Interviewer: This site mixes oily side chains with charged and polar ones, so a binder has to cover the first kind without stranding the second away from water. The target is a TIR domain-containing protein from Actinomycetes, possibly just one domain of it.

Target sequence: MAEQRYLIFISYRGSDQNWATEFVYARMTEAFGADTVFKAGNALRAGESYPPVLRRQAVACPVMLVCIGPGWLDAGTPDAGRRLDSPDDWVRLEITLSLHAGNHVVPLLIGNHDEVRIPTKDQIPEDLRDLIDRQAHRLTPGAGLDVTVPMLVERLVELVPELGERRTGAAARRDATTPTPAPAPAPAPAPAPGNATPVSLSSALDAAGRPDLW

Starting minibinder: SKKSLKEMSLSELIDLAFEKYREMGESEDYKADRKRFLEELVEYMEGKSVKEQKEFLRKFLERR

Predicted complex (target, then binder):
């Protein structure tokens, strides 16, 4: 058993481009291992509640890749309108949470310039507007992916150095007998739980004396 | 102009709730505090719709 935490959350809209999301997932897991990459494959659970694991991972993963294909912005139905305009939309919520957490949210524009562009502020809800200020990465289907996917991988390692330690083949790249600087091996587990300050949300509510709102 | 809590989006309520959360604690690292707050918040919001999540945050904000 590994105390594996995911580092990359792949956000996507299922009705947009299923093959593109599967491609991104396959290439990211090839680069970093399956234990590093979280994909919301079961986001369409029965019922209407946003699955708790999705919220947890949207906050916890230091990187979110937002797969924006041609159908992402306007997904919806004639009767219900655009999904992105609903406050209950799961894709909207997970991106909002990741932005709030200060994570590296990277728009992936999947398609050529005629098919997909970064949305404008007028096209998206207010709580997603920080998304369009982020530096996007374009993945155009075709032979160029042999260049643009490795470029994305290198950018992600620059943003989150821990991803460099997760790379498949990382040991081979370091097998020249270079003395490794003493790593601070310190994704140190948080100090013992008893050392946590009483600032947990539960403690804050209990200190107010009435935890009756759960 | 200044919105009432009932008019605020979920994102706005999260921001206010985080500021109240920080005032009740002693931590000094803003980014770590925010991530810890959100990790805890999503646990309390398990199984709730966005409407229910907003109501929870409003009640938290209205207490002392």
């Amino acid at each position: 058993m590994a105390e594996q935490r995911y580092l990359i959350f792949i956000s996507y809209r299922g009705s947009d481009q299923n093959w593109a999301t599967e491609f991104v997932y396959a290439r990211m897991t090839e680069a970093f291992g399956a234990d590093t990459v979280f994909k919301a494959g079961n986001a369409l659970r029965a019922g209407e509640s946003y699955p708790p694991v999705l919220r947890r991972q949207a906050v916890a993963c230091p990187v979110m890749l937002v797969c924006i294909g041609p159908g992402w912005l306007d997904a919806g139905t004639p009767d219900a309108g655009r999904r992105l305009d609903s406050p209950d939309d799961w894709v909207r919520l997970e991106i909002t949470l990741s932005l709030h957490a200060g994570n590296h949210v990277v728009p992936l524009l999947i398609g050529n310039h005629d098919e997909v562009r970064i949305p404008t502020k007028d096209q998206i809800p207010e709580d997603l507007r920080d998304l369009i200020d982020r530096q996007a990465h374009r993945l155009t289907p075709g032979a160029g992916l042999d260049v643009t996917v490795p470029m994305l991988v290198e950018r992600l390692v620059e943003l989150v150095p821990e991803l460099g330690e997760r790379r498949t083949g990382a040991a081979a790249r370091r097998d020249a007998t270079t003395p490794t600087p003493a790593p601070a091996p310190a994704p140190a587990p948080a100090p013992a739980p008893g050392n946590a300050t009483p600032v947990s949300l539960s403690s804050a509510l209990d200190a107010a004396g009435r935890p009756d709102l759960w | 102009s200044k919105k009432s809590l009932k008019e605020m989006s979920l994102s706005e309520l999260i921001d206010l709730a985080f500021e109240k959360y920080r005032e009740m604690g002693e931590s000094e690292d803003y980014k770590a505090d925010r991530k810890r707050f959100l990790e805890e918040l999503v646990e309390y919001m398990e199984g709730k719709s966005v409407k229910e999540q907003k109501e929870f945050l409003r009640k938290f904000l209205e207490r002392r």

What do we know at the outset?

Designer: Only that the starting binder has no reliable placement on the target. Every structure and effect here comes from comparing computed interfaces, and none is measured.

Interviewer: The first round changes binder Met45 to Ile, in helix 2. What happens?

Designer: It is predicted to bind more weakly, so Met stays. Neither version docks convincingly, which leaves no contacts to explain the difference.

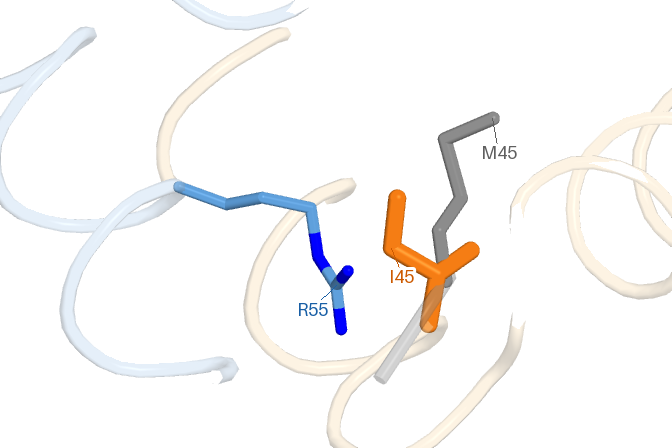
Met45 to Ile near target Arg55, with the old side chain gray, the new one orange and target residues blue. In every panel, a dashed line is a polar contact in that particular model; the text follows the consensus of the predictions, so the two can differ.

Interviewer: And Glu39 to Leu, in the same helix?

Designer: Predicted binding is stronger, and this becomes the running best. The binder now has a defined position, with Leu39 against target Arg56 and Val59. Leucine probably suits the valine and the arginine's hydrocarbon stem better than a carboxylate, which is costly to bury.

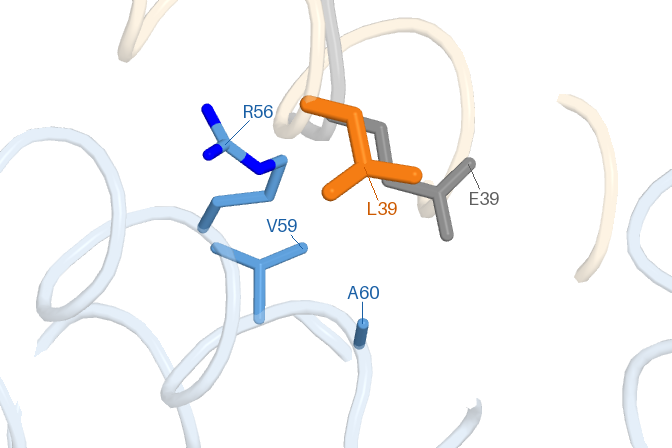
Glu39 to Leu, with target Arg56, Val59 and Ala60.

Interviewer: What about Val42 to Ile, a turn further along?

Designer: That is expected to hurt badly, and we keep Val. It rests against target Arg55 and Leu97, whereas with Ile the placement becomes uncertain again. The space may be too snug for even one more carbon.

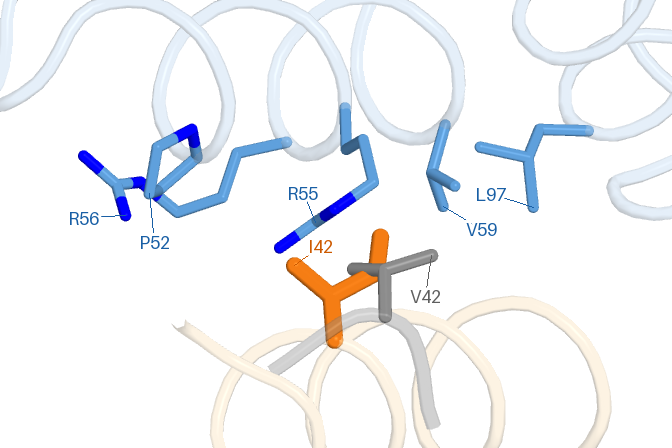
Val42 to Ile, with target Pro52, Arg55, Arg56, Val59 and Leu97.

Interviewer: How does Glu28 to Gln fare, out in a binder loop?

Designer: It is predicted to improve binding and carries forward. Glu28 grazes target Ala192, Gly194 and Asn195, while Gln28 brushes only Asn195. Removing the negative charge may matter, but such faint contacts don't explain the gain.

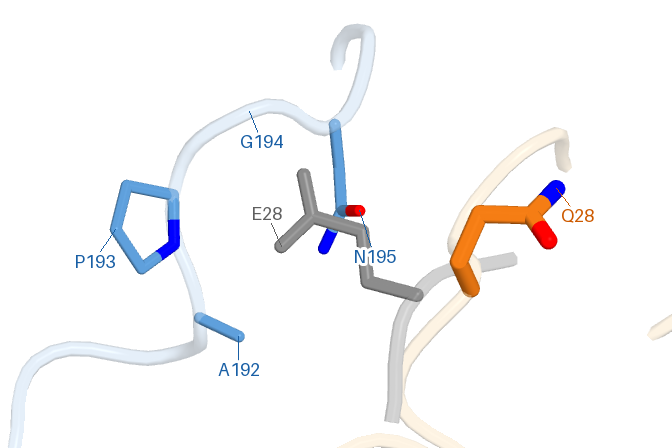
Glu28 to Gln, with target Ala192, Pro193, Gly194 and Asn195.

Interviewer: In helix 3, what does Val50 to Arg do?

Designer: Predicted binding is reduced, so Val remains. Val50 lies against target Pro87 and Asp88, with a backbone hydrogen bond to Asp88. Arg touches both but trades that bond for one to the Pro87 backbone. No salt bridge appears, despite the nearby acid.

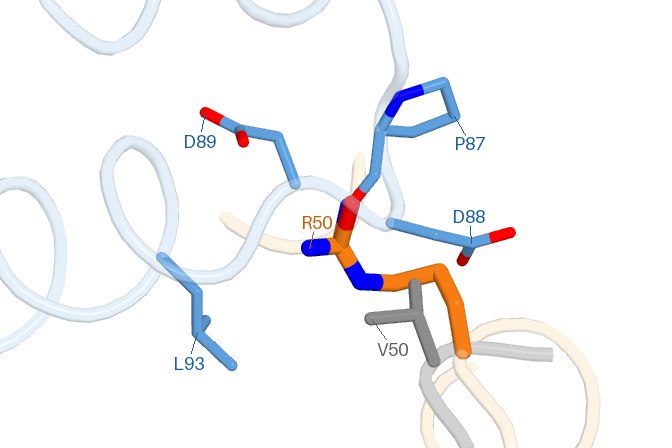
Val50 to Arg, with target Pro87, Asp88, Asp89 and Leu93.

Interviewer: Suppose Met45 to Ile returns, now alongside Leu39 and Gln28?

Designer: This time it is expected to help, and it joins the running best. Met45 only skims target Arg55, but Ile45 hydrogen-bonds to it through the backbone, although binder Phe60 loses touch with target Leu205. Isoleucine cannot make that bond with its side chain, so it presumably adjusts how the helix sits, which may pay off only once the binder is docked.

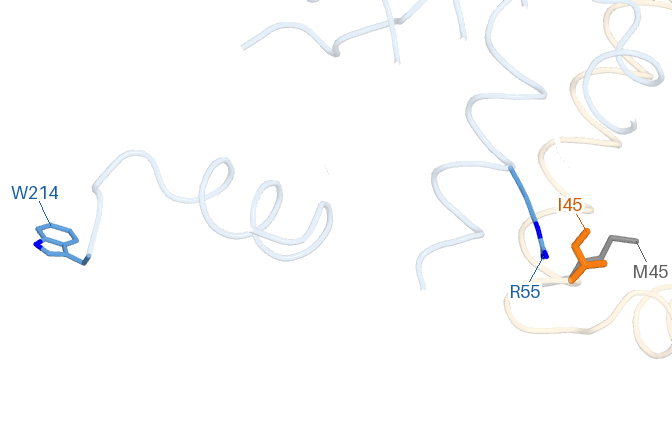
Met45 to Ile, with target Arg55 and Trp214.

Interviewer: Next is Leu38 to Met, also in helix 2.

Designer: The design is predicted to bind more tightly, and Met is kept. Both residues contact target His100 and Ala101, but Met reaches Leu97 in place of Val59. Binder Arg34 also gains contact with target Ala101, Lys35 with Ala60, and Ile45 with Leu97. The unbranched, flexible side chain seems to let the whole helix settle in.

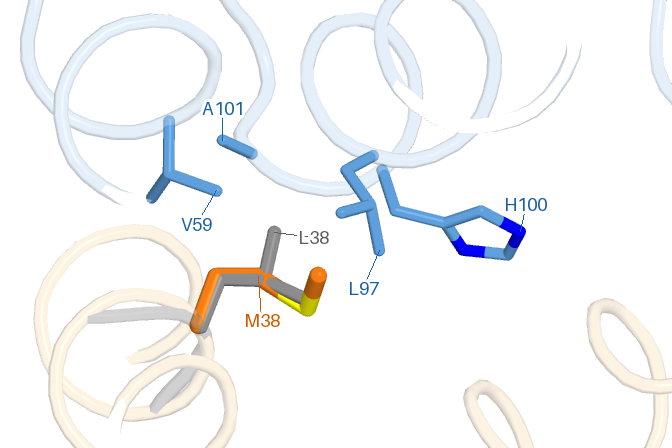
Leu38 to Met, with target Val59, Leu97, His100 and Ala101, and the old binder overlaid on the new pose.

Interviewer: And Val50 to Arg on this background?

Designer: Predicted binding is much weaker, so Val stays. Arg again bonds to the target's Pro87 backbone, but now loses Asp88 altogether. Binder Ile45 loses its bond to target Arg55 too, while Met38 picks up Val59 and Val42 picks up Leu97. Both attempts suggest that compact valine fits this target loop better than a long, charged side chain.

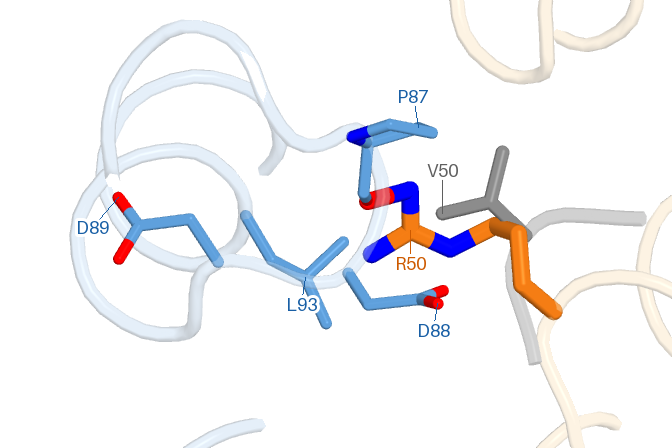
Val50 to Arg, with target Pro87, Asp88, Asp89 and Leu93.

Interviewer: What of Glu46 to Val, in the loop after helix 2?

Designer: It is predicted to impair binding severely and is dropped. Glu46 leans on target Pro52, whereas Val hardly reaches Leu93, and the binder shifts. Binder Glu43 gains a salt bridge to target Arg55 and Met38 meets Val59, but Ser11 and Arg34 lose their hold on His100, and Lys35 its contact with Ala60. A short, branched residue here may disturb the seating of the entire interface.

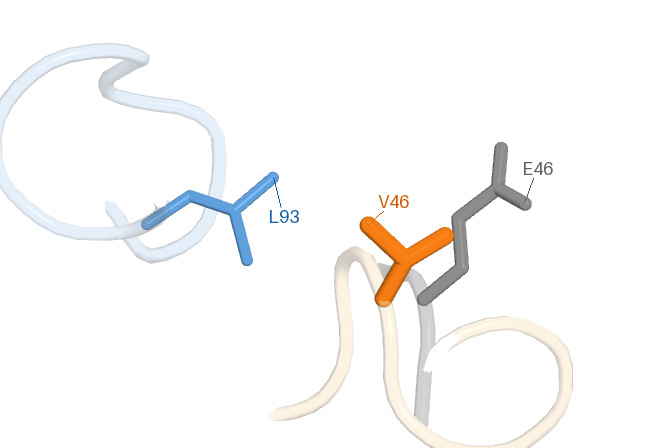
Glu46 to Val, with target Leu93 and the old binder overlaid on the new pose.

Interviewer: Does Lys59 to Gln, in helix 3, make a difference?

Designer: Predicted binding is essentially unchanged, and Lys is retained. It has no lasting target contact, and Gln merely grazes target Arg210. Binder Phe60 gains contact with target Ala204, but binder Arg63 approaches the similarly charged Arg210, so the effects may cancel.

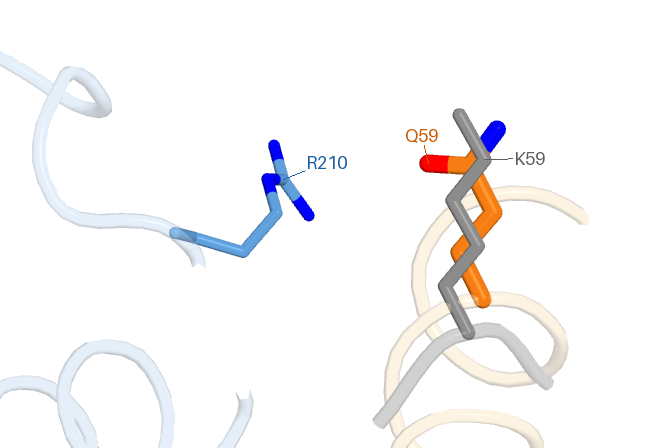
Lys59 to Gln, with target Arg210.

Interviewer: Over in helix 1, how about Ile14 to Val?

Designer: The design is predicted to bind far more weakly, so Ile stays. Either residue touches target His100, and the losses lie elsewhere. Binder Met38 and Ile45 leave target Leu97, with Met38 meeting Val59 instead, and Val42 leaves Arg56. Isoleucine's extra carbon may help brace helix 2 in position.

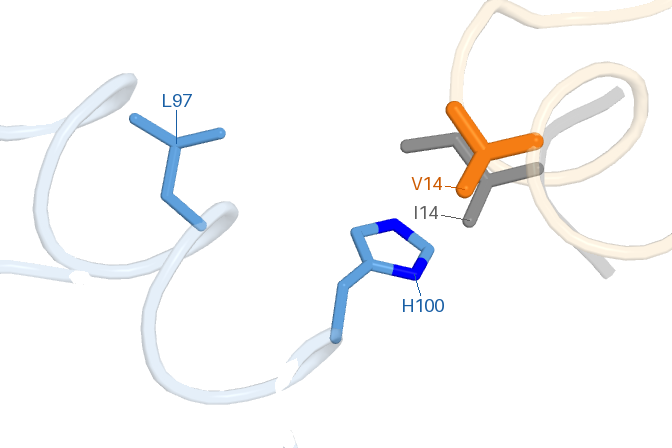
Ile14 to Val, with target Leu97 and His100.

Interviewer: Back in helix 2, what follows from Glu43 to Tyr?

Designer: Predicted binding stays about level, and the running best stands. Glu43 forms a salt bridge with target Arg56, while Tyr finds no stable partner. The bridge apparently contributes little, perhaps because water competes for both charges.

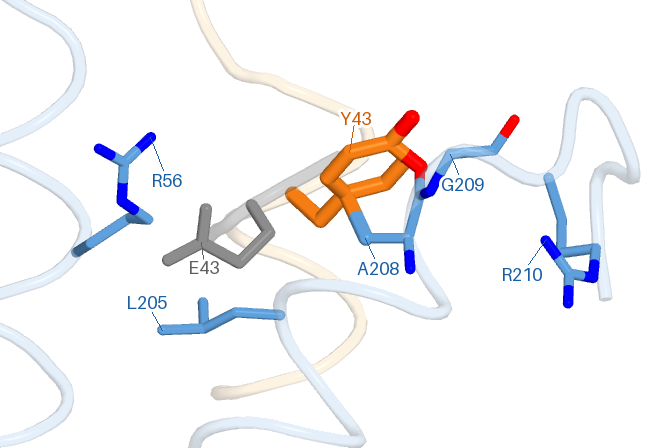
Glu43 to Tyr, with target Arg56, Leu205, Ala208, Gly209 and Arg210.

Interviewer: And reversing a loop charge, with Lys48 to Glu?

Designer: That is expected neither to help nor to hurt, so Lys remains. Its backbone hydrogen bond to target Arg55 gives way to Glu contacts with Ser49 and Pro52. The binder shifts, with Met38 gaining target Val59 and Ile45 losing Leu97. It looks like an even trade.

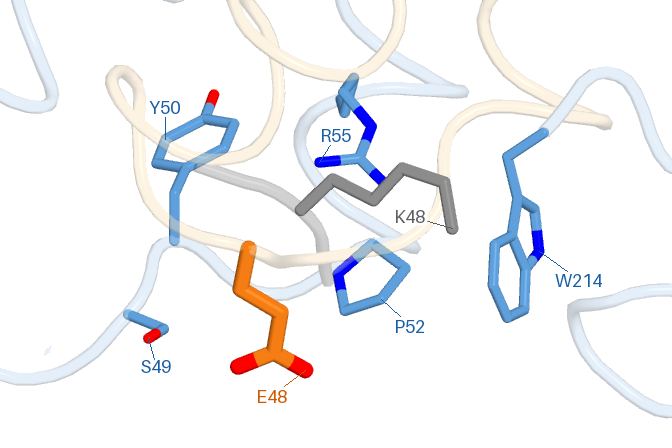
Lys48 to Glu, with target Ser49, Tyr50, Pro52, Arg55 and Trp214.

Interviewer: What does shortening Glu40 to Asp do in helix 2?

Designer: There is little change in predicted binding, and Glu is kept. It contacts target Ser200 and Leu201 and hydrogen-bonds to the Leu201 backbone. Asp only rests against Leu201, so that bond seems dispensable.

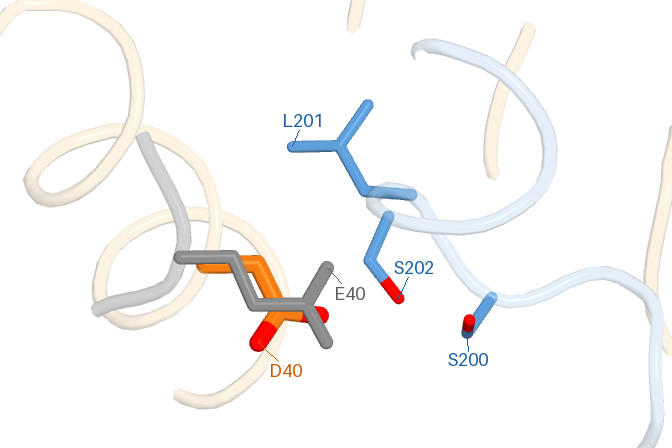
Glu40 to Asp, with target Ser200, Leu201 and Ser202.

Interviewer: And Glu43 to Leu?

Designer: Predicted binding is again much the same, and the mutation is not adopted. Leu lies against target Arg56 instead of pairing with its charge. Together with the tyrosine result, this suggests a tolerant position.

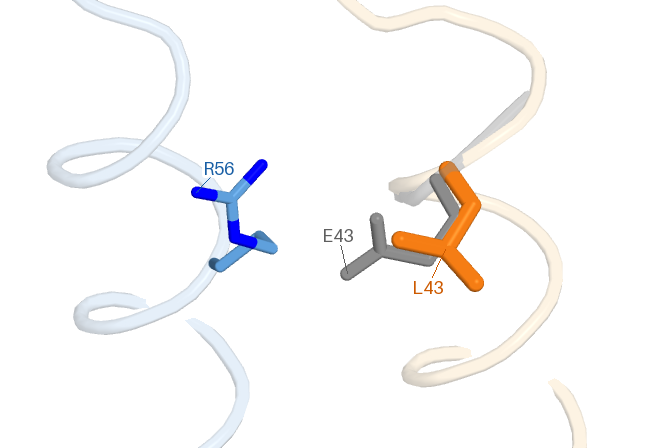
Glu43 to Leu, with target Arg56.

Interviewer: Which design comes out best overall?

Designer: The one combining Glu39 to Leu, Glu28 to Gln, Met45 to Ile and Leu38 to Met. It is predicted to bind far more tightly than the start, with a confidently modelled interface.

Final sequence: SKKSLKEMSLSELIDLAFEKYREMGESQDYKADRKRFMLELVEYIEGKSVKEQKEFLRKFLERR

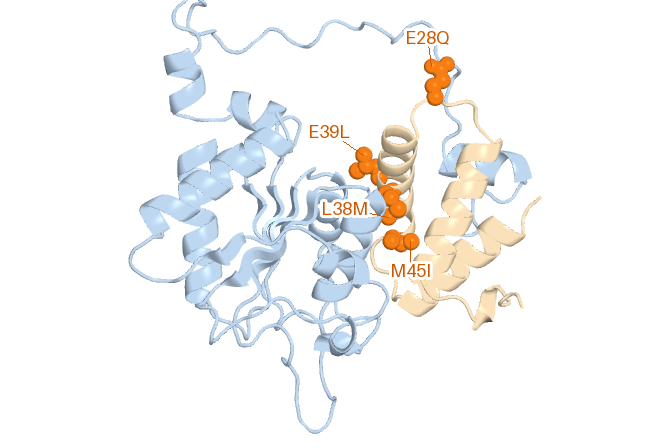
The final complex, with the target pale blue, the binder pale orange and the changed side chains as orange spheres.

Interviewer: So what does this target want from a binder?

Designer: The predictions favor a closely fitted hydrophobic face on helix 2: flexible Met38 against target Leu97, His100 and Ala101, Leu39 against Val59 and Ala60, small Val42 against Arg55, Arg56 and Val59, and, once the binder is docked, Ile45 by Arg55 and Leu97. Around that face, they favor Ile14 at target His100, Glu46 at Pro52, compact Val50 at Pro87 and Asp88, and neutral Gln28.

In the model, binder Ser11, Asp15 and Arg34 also hydrogen-bond to target His100, while aromatic Tyr21, Tyr44, Phe56 and Phe60 cover the patch around Leu201 and Leu205, though no round varies them. Binder positions 40, 43, 48 and 59 tolerate the substitutions tried. The changes the predictions advise against are enlarging Val42, shrinking Ile14, putting valine at 46 and putting arginine at 50.